Researcher: How does a nanobody grip a helical surface where greasy side chains lie among charged ones? It has to cover the hydrophobic patch without stranding polar groups away from water. The target is a response regulator from Aquimarina.

Target sequence: MKTIRRILLVDDSEATIFFNKIILSKTGYADEILVAKNGLEALEIIKSGIIPEIIFLDINMPVMNGWKFLSEFQKLENVFRKTNIFLMLGSVLAAEDRAIADAIPEIKGFKGKMLSRVVMDTIMMEYFNEELTLI

Starting nanobody: QVQLVESGGGVVQPGRSLRLSCAASGFTLSDYNNGWYRQAPGKQRELVASINGGSGTTNYADSVKGRFTISRDNSKNTMYLQMNSLKPEDTAVYYCATFELTDEGILKYWGQGTQVTVSS

In silico complex, binder last:
Amino acid sequence: MKTIRRILLVDDSEATIFFNKIILSKTGYADEILVAKNGLEALEIIKSGIIPEIIFLDINMPVMNGWKFLSEFQKLENVFRKTNIFLMLGSVLAAEDRAIADAIPEIKGFKGKMLSRVVMDTIMMEYFNEELTLI
Amino acid sequence: QVQLVESGGGVVQPGRSLRLSCAASGFTLSDYNNGWYRQAPGKQRELVASINGGSGTTNYADSVKGRFTISRDNSKNTMYLQMNSLKPEDTAVYYCATFELTDEGILKYWGQGTQVTVSS
């Protein structure tokens, strides 16, 4: 089973973070699970040179929301942007907002706010298994 | 003040090409996320192609990948969609759009649209 070094959870909800950390720990896919409570904390982590392989990004957060984080993230040099960002949705985006989010290339996918083993297995297969399929 | 004006639509036969243009005024395209969307009668508006203002990274809907190319000419503040190997399924009104991601949500600017009809 392939593993990765770091996953960053970006969410202002203590309960959501606690639950998702337990799920991630049980899967064993990541050596380290980092937490940011808003977009600004997440941006500071990335700017410090800590580049997680996965970011799970909530939208509604104080200080800097998920949309503003993506805007600032897009301005960073390419070396800081080598991560897979998944938007964590508590409810379905309105059709117009979803169409716009689909146009944001840094978003690799959309997931529910609560992770599961099935979700993590799917992400690891789709985004990380192909890096090991070399000739 | 902020305006997006599409042009280049028309009626063409399957297998032919069209090039759409989107001229922007009142702002600089390269500062924002931009894209082309389309809406067929009775269907929802869908993404066709996008280009990131900063990095220039492009993205394409699976249905147009390999056939359509989005590009931008910063000196003319104009975005383009080159549409090759057109199919009847590509028939739609095509819209250009600019988006700003903010702490208040997504600010959206749409053009008026240009009709593309692919029929034999």

Modeller: Every structure and binding effect here is predicted by computation, and none is measured. Numbering runs sequentially along each chain and follows no antibody scheme. Each variant is compared with the reference, the best design so far.

Researcher: What happens with p.Ser50Ile in CDR2 plus p.Thr102Tyr in CDR3?

Modeller: The pair comes out far behind in the prediction and is dropped. In the reference, binder Ser50 rests against target Ala103 and hydrogen-bonds to its backbone, while the backbone of binder Thr102 bonds to target Asn65. The variant has no reliable binding geometry. Both mutations add bulk and one removes a bonding hydroxyl, but their effects cannot be separated.

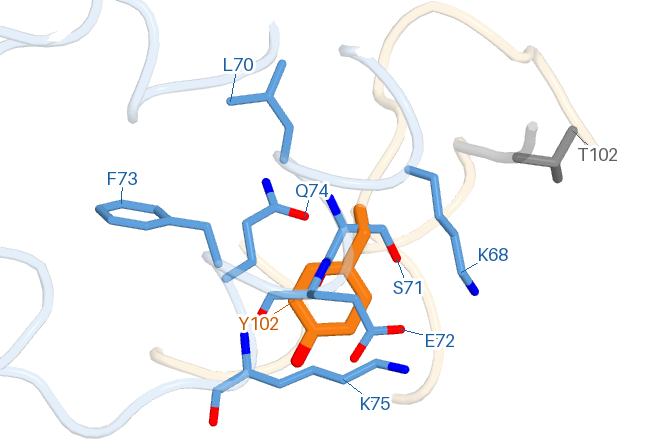
The p.Thr102Tyr site laid onto the reference pose, with the old side chain gray, the new one orange, and target residues including Lys68, Ser71 and Gln74 blue. These views use one predicted model apiece and draw its polar contacts as dashes; the discussion ignores those that don't recur across predictions.

Researcher: And p.Asn52Tyr, in CDR2?

Modeller: It is predicted to be neutral, so the reference stands. The asparagine only grazes target Gln74 and Glu106. Tyrosine lies against target Gln74, Ile104 and Pro105 and bonds to the backbone of Ala103 and Ile104. However, binder Leu47, Ser50 and Asn59 lose contacts, which may cancel the gain.

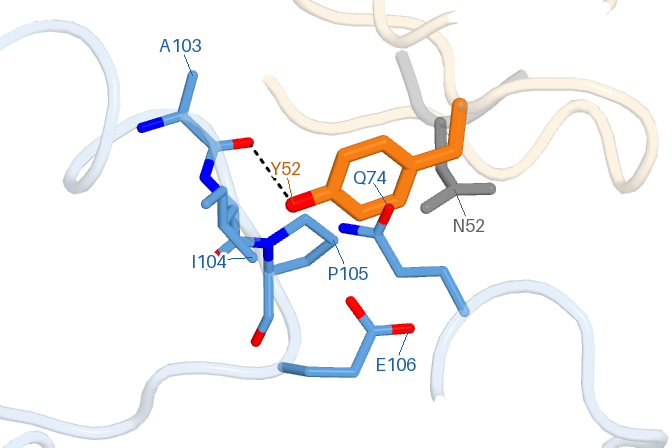
The p.Asn52Tyr site with target Gln74, Ala103, Ile104, Pro105 and Glu106.

Researcher: What about p.Glu100Asp, in CDR3?

Modeller: This variant outperforms the reference in silico and takes its place. Neither acid makes a lasting contact with the target, so contacts do not explain the gain. The shorter side chain might suit the loop's own conformation, but that is conjecture.

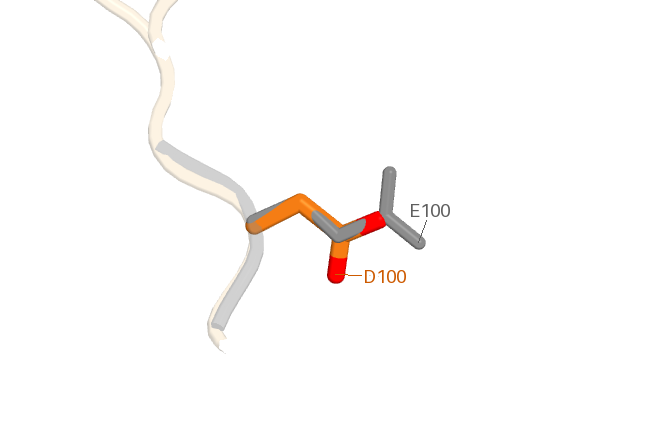
The p.Glu100Asp site, with no target residue near enough to draw.

Researcher: With Asp100 carried forward, how does p.Gly54Ala in CDR2 fare?

Modeller: It comes out level in the prediction and is not kept. Glycine has no steady partner, and the added methyl group merely brushes target Gln74.

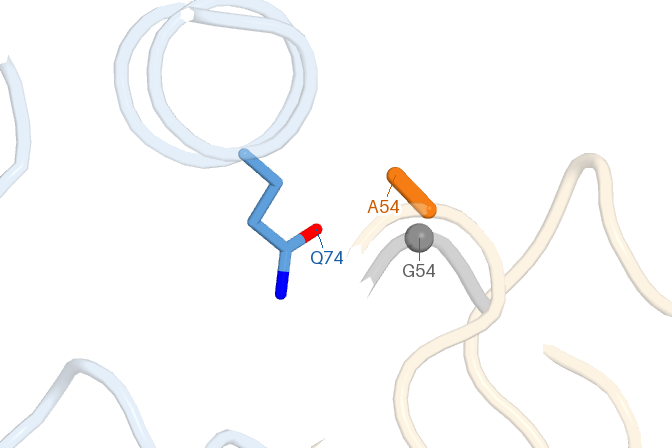
The p.Gly54Ala site beside target Gln74.

Researcher: What does p.Phe99Trp do in CDR3?

Modeller: It is predicted to be strongly deleterious. Binder Phe99 sits against target Ile100 and Ala103, a hydrophobic part of the helix. With tryptophan, no dependable complex emerges, perhaps because the larger ring does not fit there.

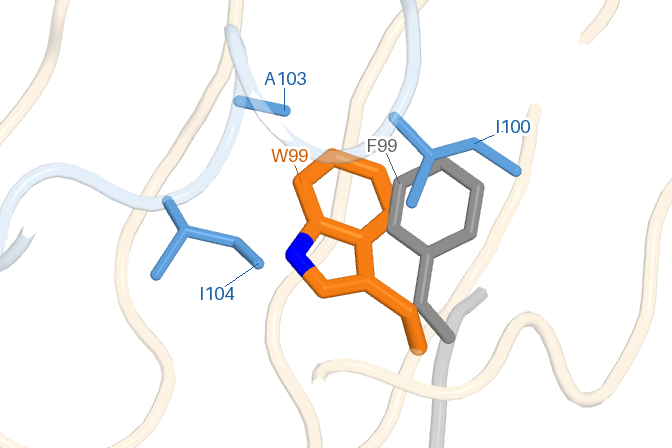
The p.Phe99Trp site on the reference pose, with target Ile100, Ala103 and Ile104.

Researcher: How about p.Ser50Tyr together with p.Thr102Glu?

Modeller: That variant underperforms badly in silico, and its placement on the target is uncertain. A ring may crowd the spot where serine meets target Ala103, and glutamate adds a charge where the binder backbone meets target Asn65. Either or both could be responsible.

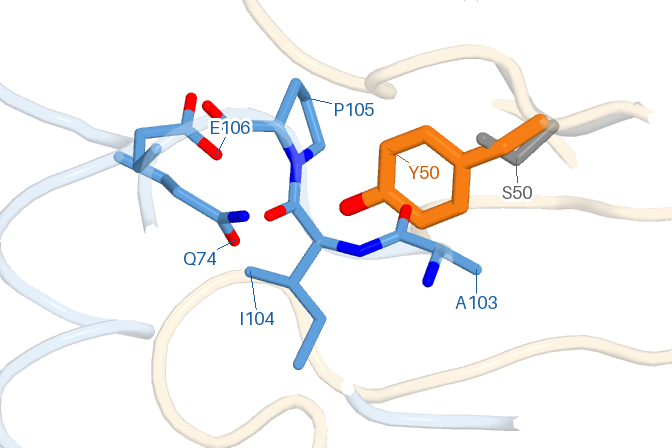
The p.Ser50Tyr site on the reference pose, with target Gln74, Ala103 and Pro105.

Researcher: And p.Ile106Tyr, in CDR3?

Modeller: The prediction puts it far behind. Binder Ile106 nestles against target Trp67 and Ile100, whereas the tyrosine variant cannot be positioned with confidence. A compact aliphatic group probably suits this patch better than a long ring with a polar tip.

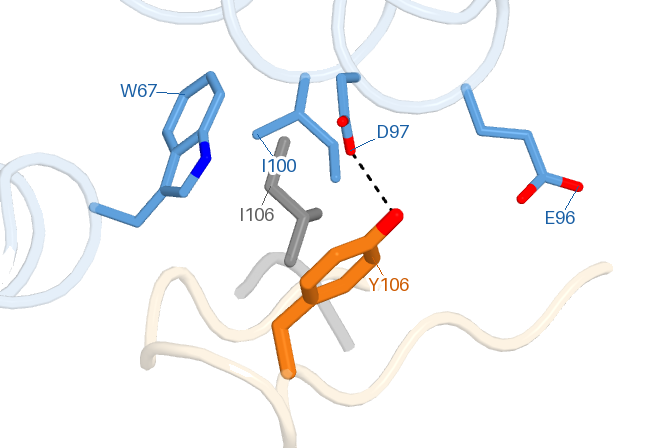
The p.Ile106Tyr site with target Trp67, Glu96, Asp97 and Ile100.

Researcher: What comes of p.Asn52Gly?

Modeller: It ties with the reference in silico, and asparagine stays. The faint contact with target Gln74 disappears, as does the packing of binder Leu101 against target Leu70 and of binder Trp110 against target Ile100. Those particular contacts seem dispensable here.

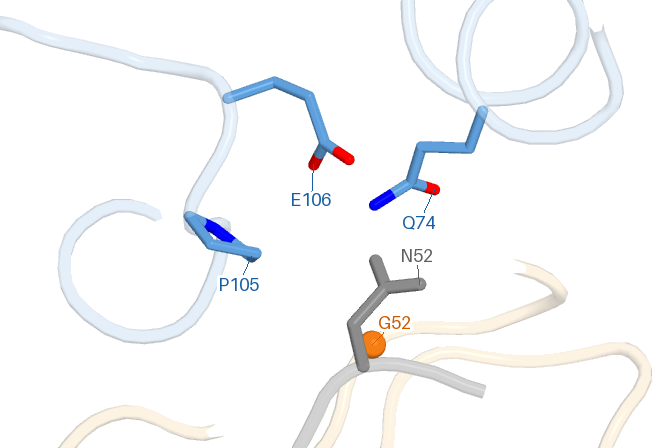
The p.Asn52Gly site with target Gln74, Pro105 and Glu106.

Researcher: What about p.Phe99Asp?

Modeller: It comes out far behind in the prediction, with no trustworthy bound arrangement. Aspartate removes the ring covering target Ile100 and Ala103. It also offers a charge to a nonpolar surface, where shedding water is likely to be costly.

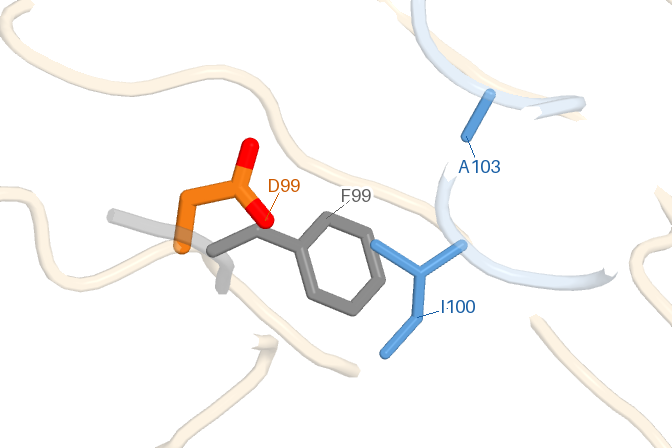
The p.Phe99Asp site on the reference pose, with target Ile100 and Ala103.

Researcher: Suppose p.Asn52Gly comes with p.Ser55Thr, also in CDR2?

Modeller: The combination is predicted to be neutral and is not adopted. Binder Thr55 packs against target Arg81, which serine only skims, and Gly52 lightly meets target Pro105. Meanwhile binder Trp110 loses its packing with target Glu96 and Ile100, possibly offsetting the new contact.

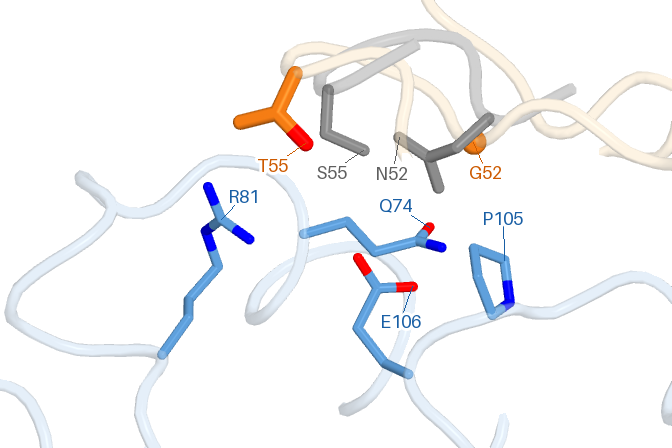
The p.Ser55Thr and p.Asn52Gly sites with target Gln74, Arg81, Pro105 and Glu106.

Researcher: How do p.Phe99Met and p.Gly105Arg do together in CDR3?

Modeller: They underperform by a wide margin in silico, leaving no convincing complex. Methionine replaces the flat ring on target Ile100 and Ala103 with a flexible chain. Arginine adds bulk and charge where glycine passes close to target Asn65 and Trp67. This variant isolates neither effect.

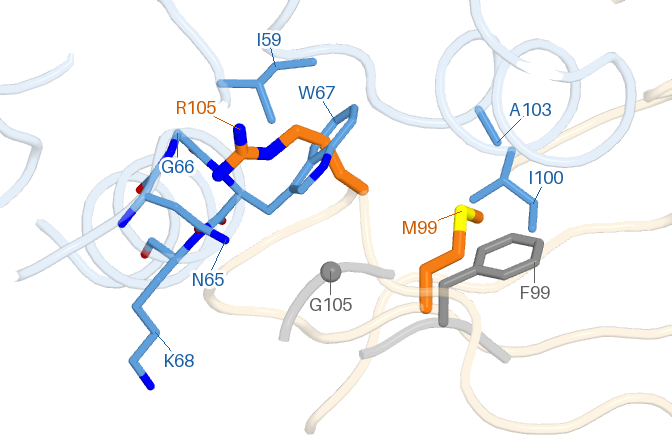
The p.Gly105Arg and p.Phe99Met sites on the reference pose, with target residues including Asn65, Trp67, Ile100 and Ala103.

Researcher: And p.Phe99Ile with p.Gly105Arg?

Modeller: This pair is also predicted to be strongly deleterious, and its binding mode is unresolved. Isoleucine keeps hydrophobic character opposite target Ile100 and Ala103 but changes the shape. Since both pairs contain the arginine, neither shows whether an aliphatic residue alone could replace binder Phe99.

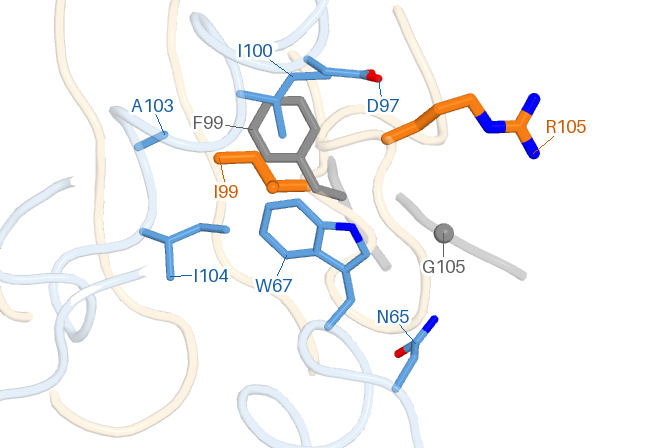
The p.Phe99Ile and p.Gly105Arg sites on the reference pose, with target residues including Asn65, Trp67, Asp97 and Ile100.

Researcher: What does p.Ser50Arg do alone?

Modeller: It falls far behind in the prediction, with no credible docked structure. Arginine probably cannot fit where the small hydroxyl reaches the backbone of target Ala103. Crowding would also be consistent with the isoleucine and tyrosine variants, though each carries another mutation.

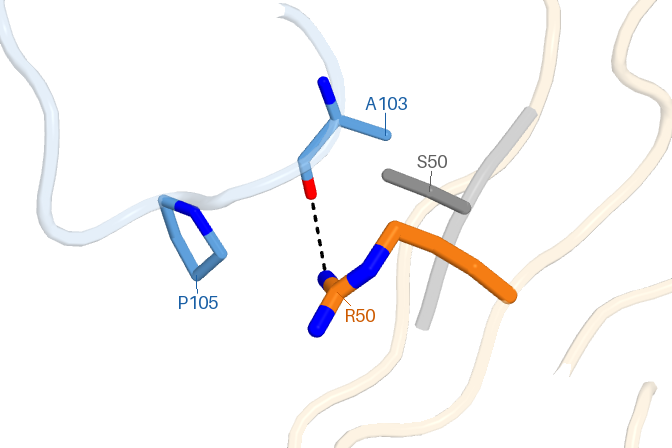
The p.Ser50Arg site with target Ala103 and Pro105.

Researcher: What about p.Asn33Val, in CDR1?

Modeller: It underperforms in silico, so asparagine remains. Valine trades a hydrogen bond to target Gln74 for packing against target Ile100 and Ala103. Binder Lys108 gains a salt bridge to target Glu96, but binder Trp110 loses its hold on target Glu96 and Ile100. The new contacts apparently do not repay the losses.

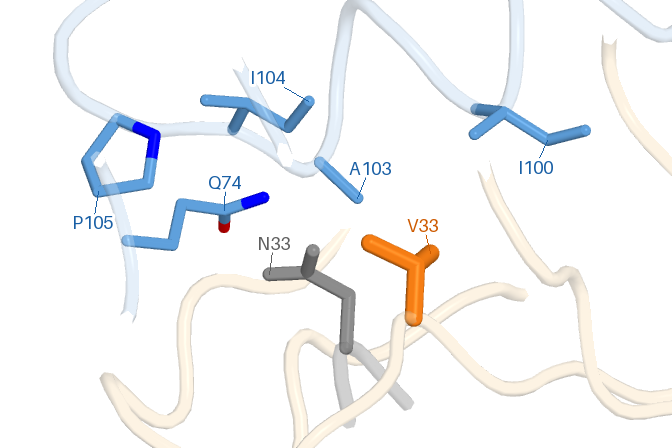
The p.Asn33Val site with target residues including Gln74, Ile100 and Ala103.

Researcher: And p.Thr57Asn, in CDR2?

Modeller: It is predicted to be beneficial, and this variant becomes the reference. Threonine grazes target Pro105, while asparagine grazes target Arg81. Such marginal contacts do not account for the improvement.

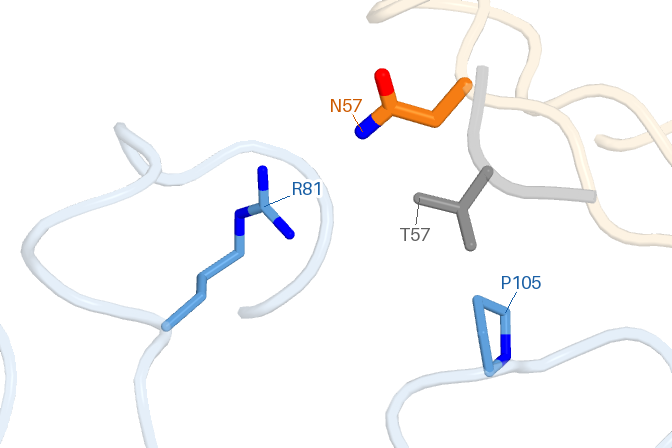
The p.Thr57Asn site with target Arg81 and Pro105.

Researcher: On a binder carrying Asn57 and Asp100, how does p.Lys108Arg in CDR3 fare?

Modeller: It comes out behind in the prediction and is set aside. Like lysine, arginine lies along target Glu96 and Ile100 and forms a salt bridge with Asp97. The differences are elsewhere: binder Phe99 loses target Ala103, binder Ile106 loses target Asp97, and binder Trp110 loses its hydrogen bond to target Glu96. Binder Asn52 does gain contacts with target Gln74 and Glu106. The broader charged group may displace its neighbours.

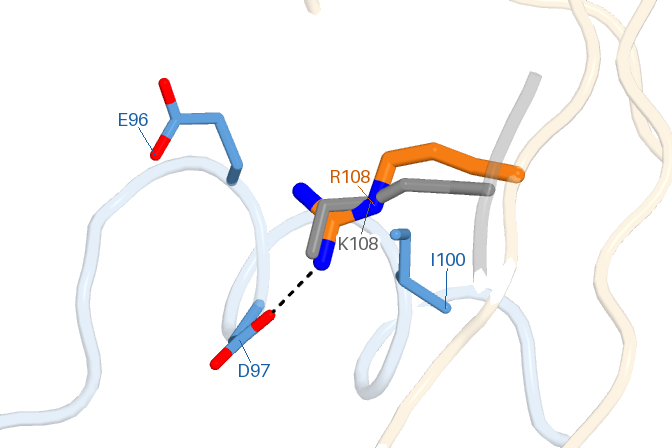
The p.Lys108Arg site with target Glu96, Asp97 and Ile100.

Researcher: What happens with p.Gly105Tyr?

Modeller: A large deleterious effect is predicted, and no reliable placement is found. Glycine lies just beside target Asn65 and Trp67. The loop may need its small size or unusual backbone freedom, which would also fit both variants with arginine here.

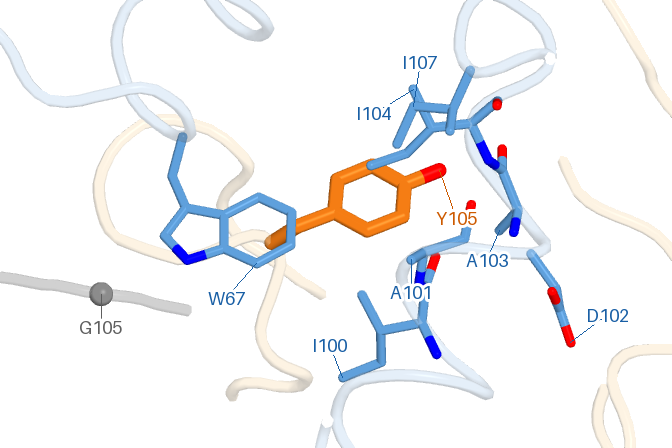
The p.Gly105Tyr site on the reference pose, with target residues including Trp67, Ile100 and Ile104.

Researcher: How about p.Gly54Ala with p.Ser55Thr?

Modeller: Together they come out ahead in the prediction and are kept. Neither original residue has a steady target contact in the reference. Now binder Ala54 packs against target Lys75, binder Thr55 brushes target Gln74 and Lys75, and framework Tyr37 gains target Ile100. Small nonpolar groups can rest on lysine's hydrocarbon stem, which may help. Each mutation appears earlier in a neutral variant lacking Asn57, so the gain could depend on their pairing or on that background.

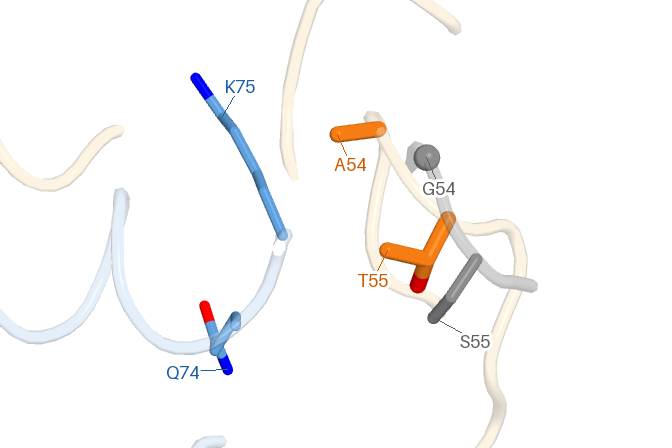
The p.Ser55Thr and p.Gly54Ala sites with target Gln74 and Lys75.

Researcher: Which design is best overall?

Modeller: The one carrying p.Gly54Ala, p.Ser55Thr, p.Thr57Asn and p.Glu100Asp. It far outperforms the starting nanobody in silico, and its interface is confidently predicted.

Final nanobody: QVQLVESGGGVVQPGRSLRLSCAASGFTLSDYNNGWYRQAPGKQRELVASINGATGNTNYADSVKGRFTISRDNSKNTMYLQMNSLKPEDTAVYYCATFDLTDEGILKYWGQGTQVTVSS

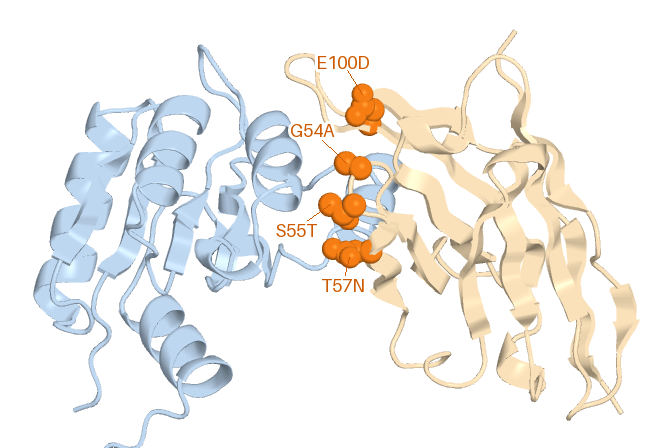
The whole final complex, with the target pale blue, the binder pale orange, and side chains that differ from the start as orange spheres.

Researcher: What does this target want from a binder?

Modeller: The predictions favor a closely fitted hydrophobic centre. Binder Phe99 covers target Ile100 and Ala103, while binder Leu101 and Ile106 meet target Trp67. Framework Tyr37, Leu47 and Trp110 extend the packing along the target helix from Glu96 to Ala103.

Around that centre, they favor polar groups of the existing size. Binder Ser50 bonds to the backbone of target Ala103, binder Lys108 pairs with target Asp97, and the backbones of binder Thr102 and Asp103 bond to target Asn65. Asparagine is preferred to valine at binder position 33, although in the final model it is binder Asn52, an otherwise tolerant position, that bonds to target Gln74.

They disfavor bulk at binder positions 50 and 105, tryptophan or aspartate at 99, tyrosine at 106 and arginine at 108. The predicted gains come from modest changes outside the centre: Ala54 with Thr55 near target Lys75, Asn57 at the rim, and Asp100 in CDR3. Judge any new contact together with what the rest of the interface loses.